# Fitting an antibody to a nuclear transport factor 2 family protein

This site on a nuclear transport factor 2 family protein from Pseudomonadota mixes aromatic and aliphatic side chains with charged residues and loop backbone. A binder, here an antibody Fv, must cover the greasy surfaces while replacing the water it strips from polar groups. All structures and binding effects described here are computed, not measured.

Target: MQIQNHSDAVLIRTARAAQTAAIATGDFQAVASFWTEDITVRRALGQAVQGVKEALAALQPDDASVVPLVYQRETESVDVSADGLLAFEVGRWVGHPGEVQASPVIGGRYAAQWVKQDGRWRIRAEIFVALGKT

Starting antibody: VH: EVQLVESGGGLVQPGGSLRLSCAASGFTSSNKYSHWVRQAPGKGLEWVAYINAKYGETSYADSVKGRFTISADTSKNTAYLQMNSLRAEDTAVYYCARESSSGWFIDFIAYWGQGTLVTVSS VL: DIQMTQSPSSLSASVGDRVTITCRASQSIDFYLAWYQQKPGKAPKLLIYSALLLLSGVPSRFSGSGSGTDFTLTISSLQPEDFATYYCQQSEEYPLTFGQGTKVEIK

Predicted complex (target, then binder):
């Protein structure tokens, strides 16, 4: 029986990609499953959010007059703590109007703190910075 | 459908008071900033004040500081502007405005009411 | 306070013209810039947010560019409904400040 092993860095890259896909499909319950309850986010061009309730509200449009950007995030590196319970992710992000095939209109970089809770990696904190057109 | 409706404008003498209301409907969250922006007749736009209803955080333009007070009632989805010690230069159409976001990275002022006229003259 | 200076204050143009309006901030505002259209007796209407991003439902003939201190609103082919006053607005810091406006009139 062959056992497939995944490093913590691979698990975090996979979780980031899965969360990105859940955002794109509007599966906000799935999106929230990747956060700790006390998630904090410094948004790129918006107010910071604290906690899952605020983070979910920031993802949901107030009406249909705002076409949300489709965000892509790509992990560049993951550093895992010696005890395997904390991680530091750095990556880049881009925003596409309406769909990923459209040319990106804005992008930048991000950093995130991950924590391992009950054997699962969850995001505790994120910082996003807008750097302009990519 | 989201709406912002201002009320409470009218004619008042210098030194008088008025209370403006901004009733919001169709919004899914009260976490975003609400703003008052005014426009004197034939002039440009001037930001007046904001409130973050969740935290009670407020800020005011220097021209109104100490005379105007912004507040909110989250149970009624309504923001208020109490205007005291009114002056002729406060004559303007007062708009309430509210932020929206483009997903979770970017906020901006997207929604504006129709405005309510405040005239301060003797 | 961050001062926003628009140029020109007014312009006359014909339907089909390319119109360019500029906005200069007294210090860097990164991408914290919005463009509004206002017609007489109406509230401002948002066109462009974050300097670059077109609000849904705004015609594609409108575009925004710039970052830092210098920003441009472009109308690629002016239409009859585009005759209005246009304002830029920064949100990098409070107080929020607007440009003085650019009135686009029928030639």
């Amino acid at each position: 029986m062959q056992i497939q092993n995944h490093s913590d860095a691979v698990l975090i890259r996979t979780a980031r990609a899965a969360q990105t896909a859940a955002i794109a499909t509007g599966d906000f319950q799935a999106v929230a499953s990747f956060w700790t309850e006390d998630i904090t986010v410094r948004r790129a061009l918006g107010q910071a959010v604290q906690g899952v309730k605020e983070a979910l509200a920031a993802l949901q449009p107030d009406d249909a007059s705002v076409v949300p950007l489709v965000y892509q995030r790509e992990t560049e590196s993951v550093d895992v703590s010696a005890d395997g319970l904390l991680a530091f992710e750095v990556g880049r992000w881009v925003g596409h109007p309406g769909e990923v095939q459209a040319s990106p209109v804005i992008g930048g970089r991000y950093a995130a703190q991950w924590v391992k809770q009950d054997g699962r990696w969850r995001i505790r904190a994120e910082i996003f910075v807008a750097l302009g057109k990519t | 459908e989201v709406q912002l409706v201002e009320s409470g404008g009218g004619l008042v003498q210098p030194g008088g008071s008025l209370r403006l209301s901004c009733a919001a409907s169709g919004f899914t969250s009260s976490n975003k900033y609400s703003h008052w922006v005014r426009q004197a007749p034939g002039k440009g736009l001037e930001w007046v004040a904001y409130i973050n209803a969740k935290y009670g955080e407020t800020s005011y333009a220097d021209s109104v500081k100490g005379r105007f007070t912004i507040s909110a009632d989250t149970s009624k989805n309504t923001a208020y502007l109490q205007m005291n010690s009114l002056r002729a230069e406060d004559t303007a159409v007062y708009y309430c405005a509210r932020e929206s976001s483009s997903g979770w990275f970017i906020d901006f002022i997207a929604y504006w009411g129709q405005g309510t006229l405040v005239t301060v003259s003797s | 306070d961050i001062q926003m200076t628009q140029s020109p204050s007014s312009l006359s143009a014909s339907v089909g013209d390319r119109v360019t309006i500029t906005c200069r901030a007294s210090q860097s505002i990164d991408f914290y810039l919005a463009w509004y259209q206002q017609k007489p007796g109406k509230a401002p209407k948002l066109l462009i947010y974050s300097a670059l991003l077109l609000l849904s439902g705004v015609p594609s003939r409108f575009s925004g560019s710039g970052s830092g201190t210098d920003f441009t609103l472009t109308i690629s082919s002016l239409q009859p409904e585009d005759f209005a006053t246009y304002y830029c607005q920064q949100s990098e810091e409070y107080p929020l400040t607007f440009g003085q406006g650019t009135k686009v009139e029928i030639k």

Numbering is sequential along each chain, and antibody residues are marked heavy or light. Each mutant is made from the template, the best design so far.

## 1. Heavy S29→M

Which binds more strongly, the heavy S29→M mutant or the template?

Result: The template is predicted to, and it stays. Serine in this CDR-H1 position only grazes target A57 and D62. The mutant cannot be placed reliably, so contacts do not explain the loss.

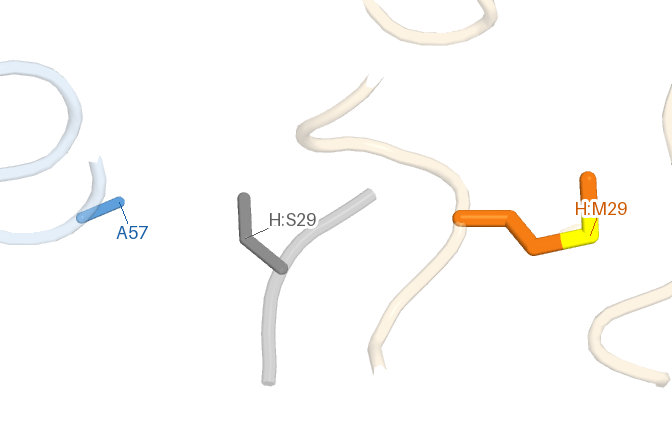
Heavy S29→M is overlaid on the template's pose near target A57, with the old side chain gray, the new one orange and the target blue. These views use one predicted model apiece and draw its polar contacts as dashes; the discussion ignores those that don't recur across predictions.

## 2. Heavy K32→R + heavy K54→Y

Is binding weaker or stronger with heavy K32→R + heavy K54→Y?

Result: Stronger, by prediction. Neither lysine engages the target much. Heavy R32 in CDR-H1 forms a salt bridge with target E54 and rests against A57, despite the like charge of nearby target R43. Heavy Y54 in CDR-H2 lies against target K53 and E54. Either mutation could supply the gain, and both enter the template.

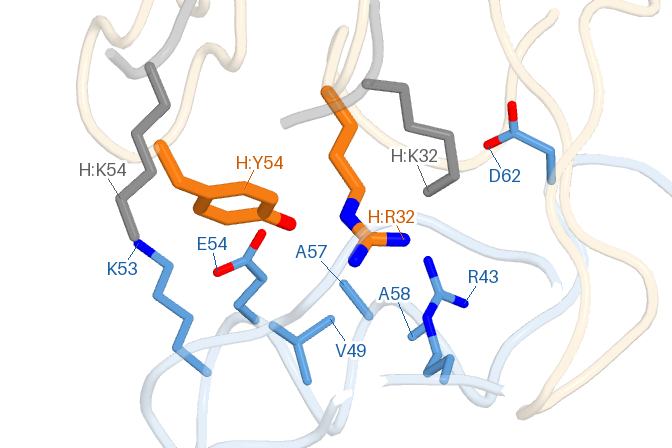
Heavy K32→R + heavy K54→Y appear with target R43, K53, E54 and A57.

## 3. Heavy Y111→F + light S50→D

Would binding stay the same with heavy Y111→F + light S50→D?

Result: No, it is predicted to fall sharply, and both are dropped. Heavy Y111 in CDR-H3 hydrogen-bonds to target D63, while light S50 in CDR-L2 brushes target L45. Losing the tyrosine hydroxyl or putting charge beside leucine might hurt, but the mutant has no dependable pose to tell us.

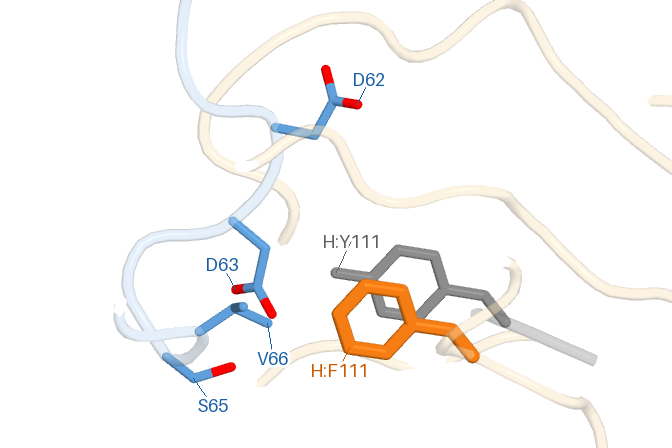
Heavy Y111→F appears with target D62, D63, S65 and V66.

## 4. Light S50→R

How does light S50→R rank against the template?

Result: The template is predicted to bind far more strongly and is kept. The mutant's placement is uncertain. Since aspartate here also accompanies a large loss, the spot beside target L45 may need something small and uncharged.

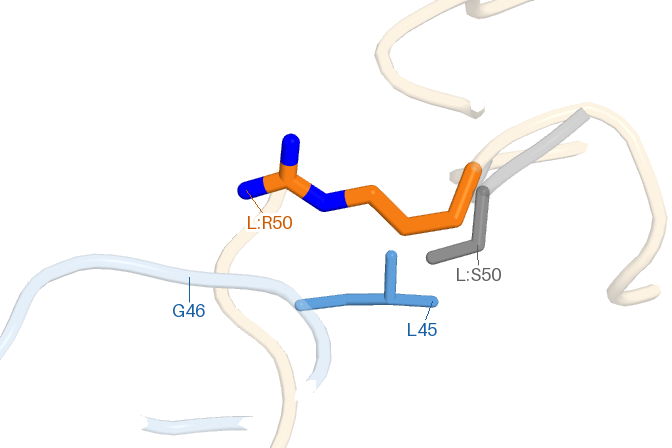
Light S50→R appears with target L45 and G46.

## 5. Light L52→S

Does light L52→S weaken or strengthen binding?

Result: It greatly weakens predicted binding and is discarded. This CDR-L2 leucine has no consistent target partner in the template, and the mutant yields no trustworthy pose, so the loss is unexplained.

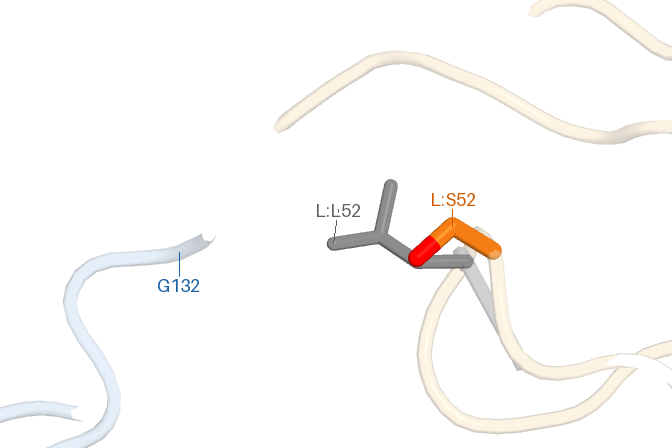
Light L52→S is overlaid on the template's pose near target G132.

## 6. Heavy S100→A + heavy F105→L

If heavy S100→A + heavy F105→L were the only differences, would binding hold steady?

Result: No, it is predicted to rise greatly, and both CDR-H3 mutations are kept. Heavy position 100 hardly meets the target either way. Heavy L105 preserves phenylalanine's packing against target Y71, W93 and F128, adds R43, and retains backbone hydrogen bonds to target A44 and L45. Leucine may fit this aromatic pocket better, though neither mutation is tested alone.

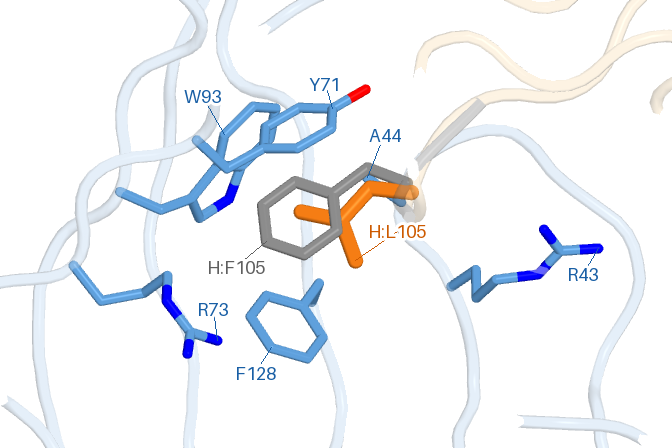
Heavy F105→L appears with target R43, Y71, W93 and F128.

## 7. Light L53→I

Which binds more strongly, the light L53→I mutant or the template?

Result: The mutant is computed to be stronger and becomes the template. In CDR-L2, isoleucine keeps leucine's contacts with target V105 and I106 and also reaches L69. Branching nearer the backbone probably suits this aliphatic patch.

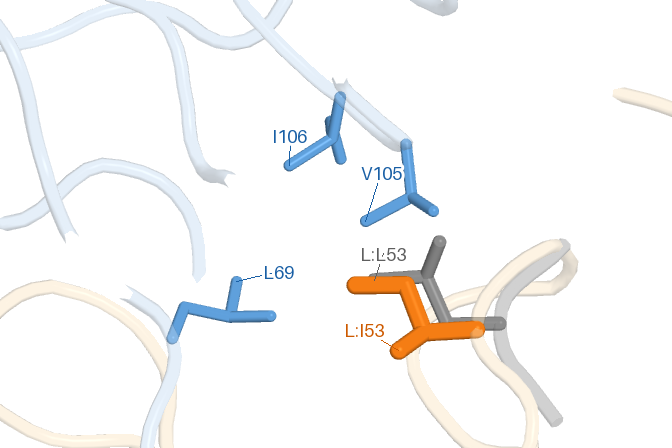
Light L53→I appears with target L69, V105 and I106.

## 8. Heavy Y33→N + heavy L105→S

Is binding weaker or stronger with heavy Y33→N + heavy L105→S?

Result: Much weaker, as modelled, so the template stands. Heavy N33 in CDR-H1 only skims target Q47, where tyrosine packs. Heavy S105 keeps its backbone bonds to target A44 and L45 but loses packing against R43, W93 and F128. Both smaller, polar side chains likely leave useful surface uncovered.

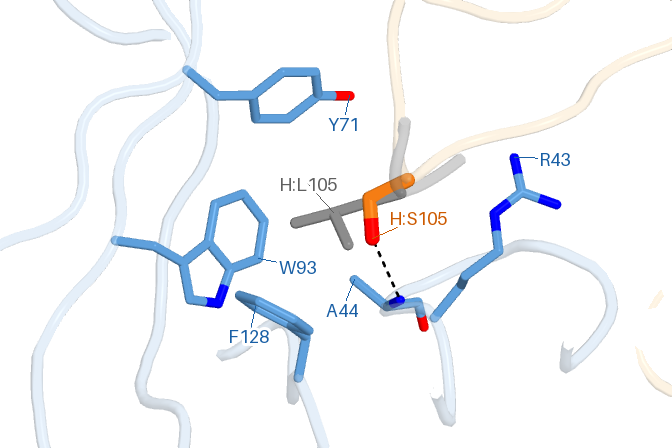
Heavy L105→S appears with target R43, A44, Y71, W93 and F128.

## 9. Heavy S29→N + light I53→F

Would heavy S29→N + light I53→F leave binding unchanged?

Result: No, a large decrease is predicted, and neither is kept. Heavy N29 trades serine's hydrogen bond with target D62 for one to the target A57 backbone. Light F53 still meets target V105 and I106 but misses L69. The ring may fit poorly, though either mutation could be responsible.

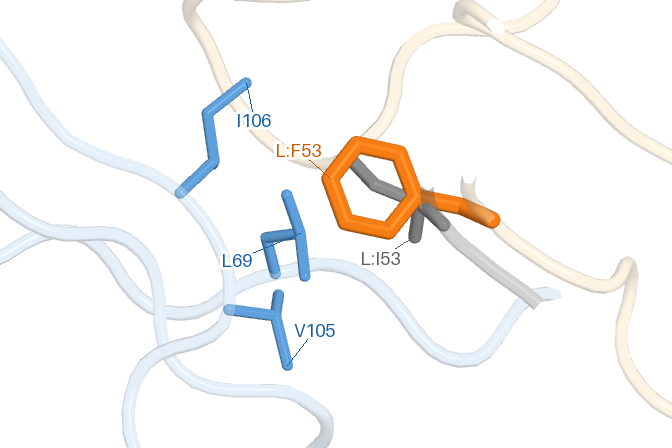
Light I53→F appears with target L69, V105 and I106.

## 10. Heavy W104→P + heavy L105→F

How does heavy W104→P + heavy L105→F rank against the template?

Result: The template is predicted to be far stronger and remains. Heavy W104 in CDR-H3 nestles among target W35, V41, R43, A55, A58, L59 and Y71, and bonds to the A58 backbone. Proline, smaller and lacking a backbone NH, touches only target I23, L59 and Y71. An underfilled pocket is a plausible cause. Heavy F105 still meets the target's aromatic residues, but reverses an earlier mutation and may contribute.

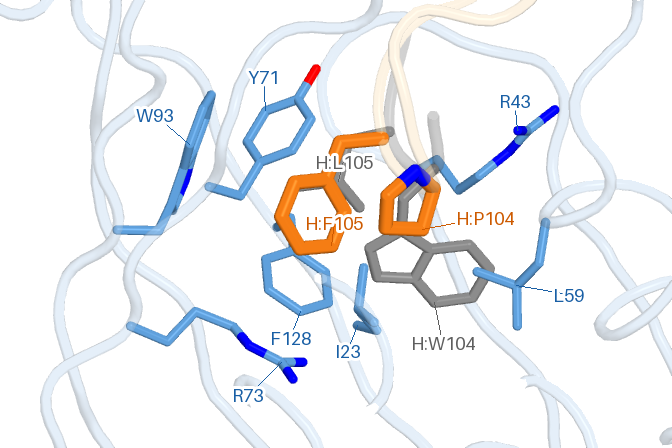
Heavy W104→P + heavy L105→F appear with target I23, L59, Y71, W93 and F128.

## 11. Heavy W104→M + light F31→L

Does heavy W104→M + light F31→L weaken or strengthen binding?

Result: Predicted binding weakens greatly, and both are discarded. Methionine keeps much of tryptophan's pocket but loses target R43 and Y71. Light L31 in CDR-L1 holds target L45 but gives up A130, L131 and G132. Hydrophobicity alone may not replace a broad ring at one or both positions.

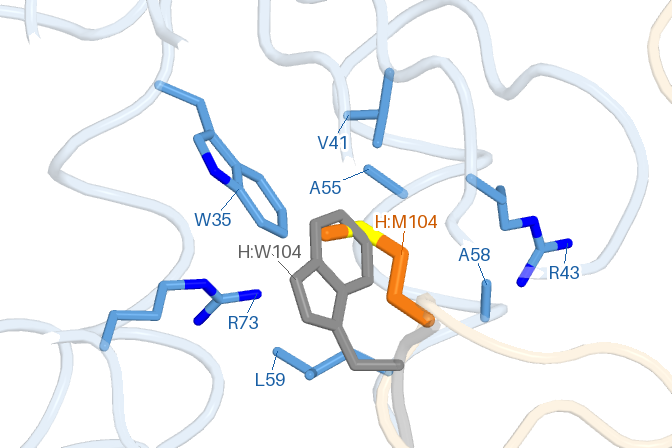
Heavy W104→M appears with target W35, V41, R43, A55, A58 and L59.

## 12. Heavy D107→T + heavy Y111→V

Would binding stay the same with heavy D107→T + heavy Y111→V?

Result: No, it is expected to drop steeply, so the template is retained. In CDR-H3, heavy T107 keeps hydrogen bonds to the backbone of target L45 and Q47 but cannot make aspartate's salt bridge with R43. Heavy V111 touches target A64 instead of D62, D63 and V66. Lost charge pairing and lost packing may both matter.

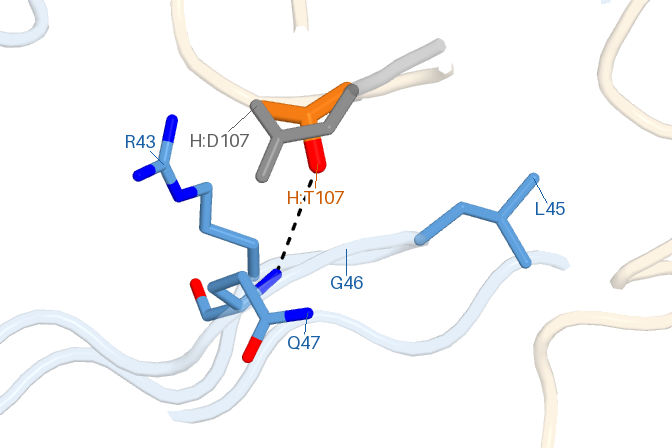
Heavy D107→T appears with target R43, L45, G46 and Q47.

## 13. Heavy Y50→I + light Y94→W

Which binds more strongly, the heavy Y50→I + light Y94→W mutant or the template?

Result: Neither; they are predicted to be about equal, and the template stays. Before and after, heavy position 50 in CDR-H2 lacks a steady partner, and light position 94 in CDR-L3 merely brushes target Q47. Such marginal contact probably explains the tolerance.

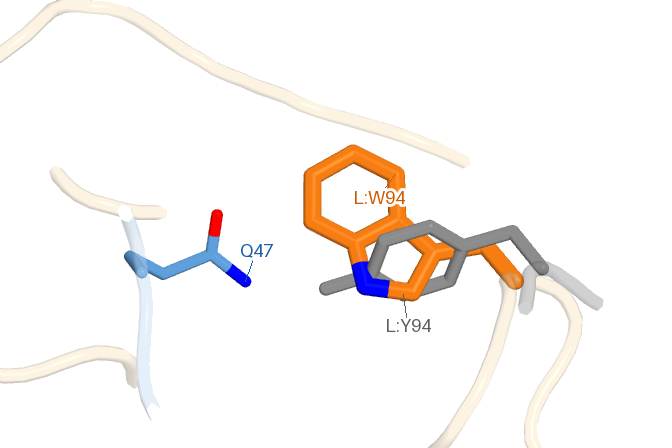
Light Y94→W appears with target Q47.

## 14. Heavy Y55→R + heavy A110→H

Is binding weaker or stronger with heavy Y55→R + heavy A110→H?

Result: Stronger, by prediction, and both are adopted. Heavy R55 in CDR-H2 replaces tyrosine's hydrogen bond to target E54 with a salt bridge and leans on Q50. In CDR-H3, alanine scarcely reaches target V66, whereas heavy H110 packs against it and hydrogen-bonds to target S65. Either improvement could account for the gain.

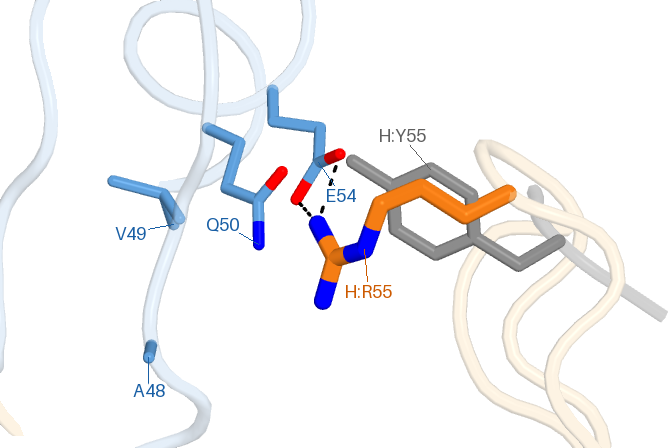
Heavy Y55→R appears with target A48, V49, Q50 and E54.

## What does this target want from a binder?

Mutant 14 is the best design, predicted to bind far more strongly than the start. It carries heavy K32→R + K54→Y + Y55→R + S100→A + F105→L + A110→H, and light L53→I.

Final antibody: VH: EVQLVESGGGLVQPGGSLRLSCAASGFTSSNRYSHWVRQAPGKGLEWVAYINAYRGETSYADSVKGRFTISADTSKNTAYLQMNSLRAEDTAVYYCAREASSGWLIDFIHYWGQGTLVTVSS VL: DIQMTQSPSSLSASVGDRVTITCRASQSIDFYLAWYQQKPGKAPKLLIYSALILLSGVPSRFSGSGSGTDFTLTISSLQPEDFATYYCQQSEEYPLTFGQGTKVEIK

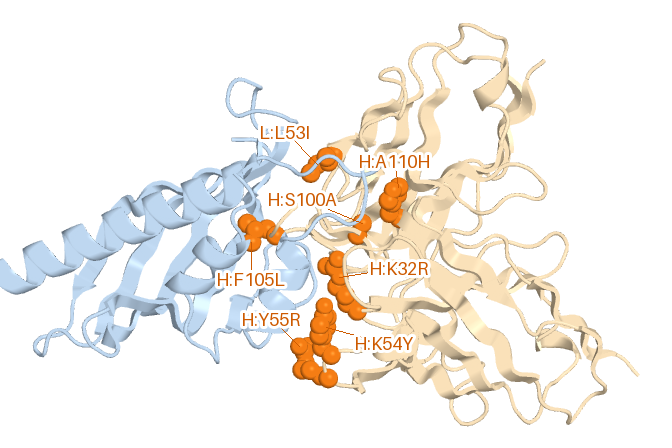
The final complex shows the target in pale blue and the antibody in pale orange, with mutated side chains as orange spheres.

The predictions favor an interface centered on CDR-H3: tryptophan at heavy 104 filling a hydrophobic pocket, leucine at heavy 105 against the target's aromatic rings, and aspartate at heavy 107 paired with target R43. Around it, they favor arginines at heavy 32 and 55 and tyrosine at heavy 54 near target E54, with histidine at heavy 110 and tyrosine at heavy 111 along the target's D62–V66 loop. Phenylalanine at light 31 and isoleucine at light 53 cover aliphatic patches. Apart from that isoleucine, these preferences are inferred from paired mutations.

The predictions disfavor shrinking heavy W104, making heavy 105 small and polar, neutralizing heavy D107, enlarging heavy S29, placing charge at light 50, and replacing light L52 with serine.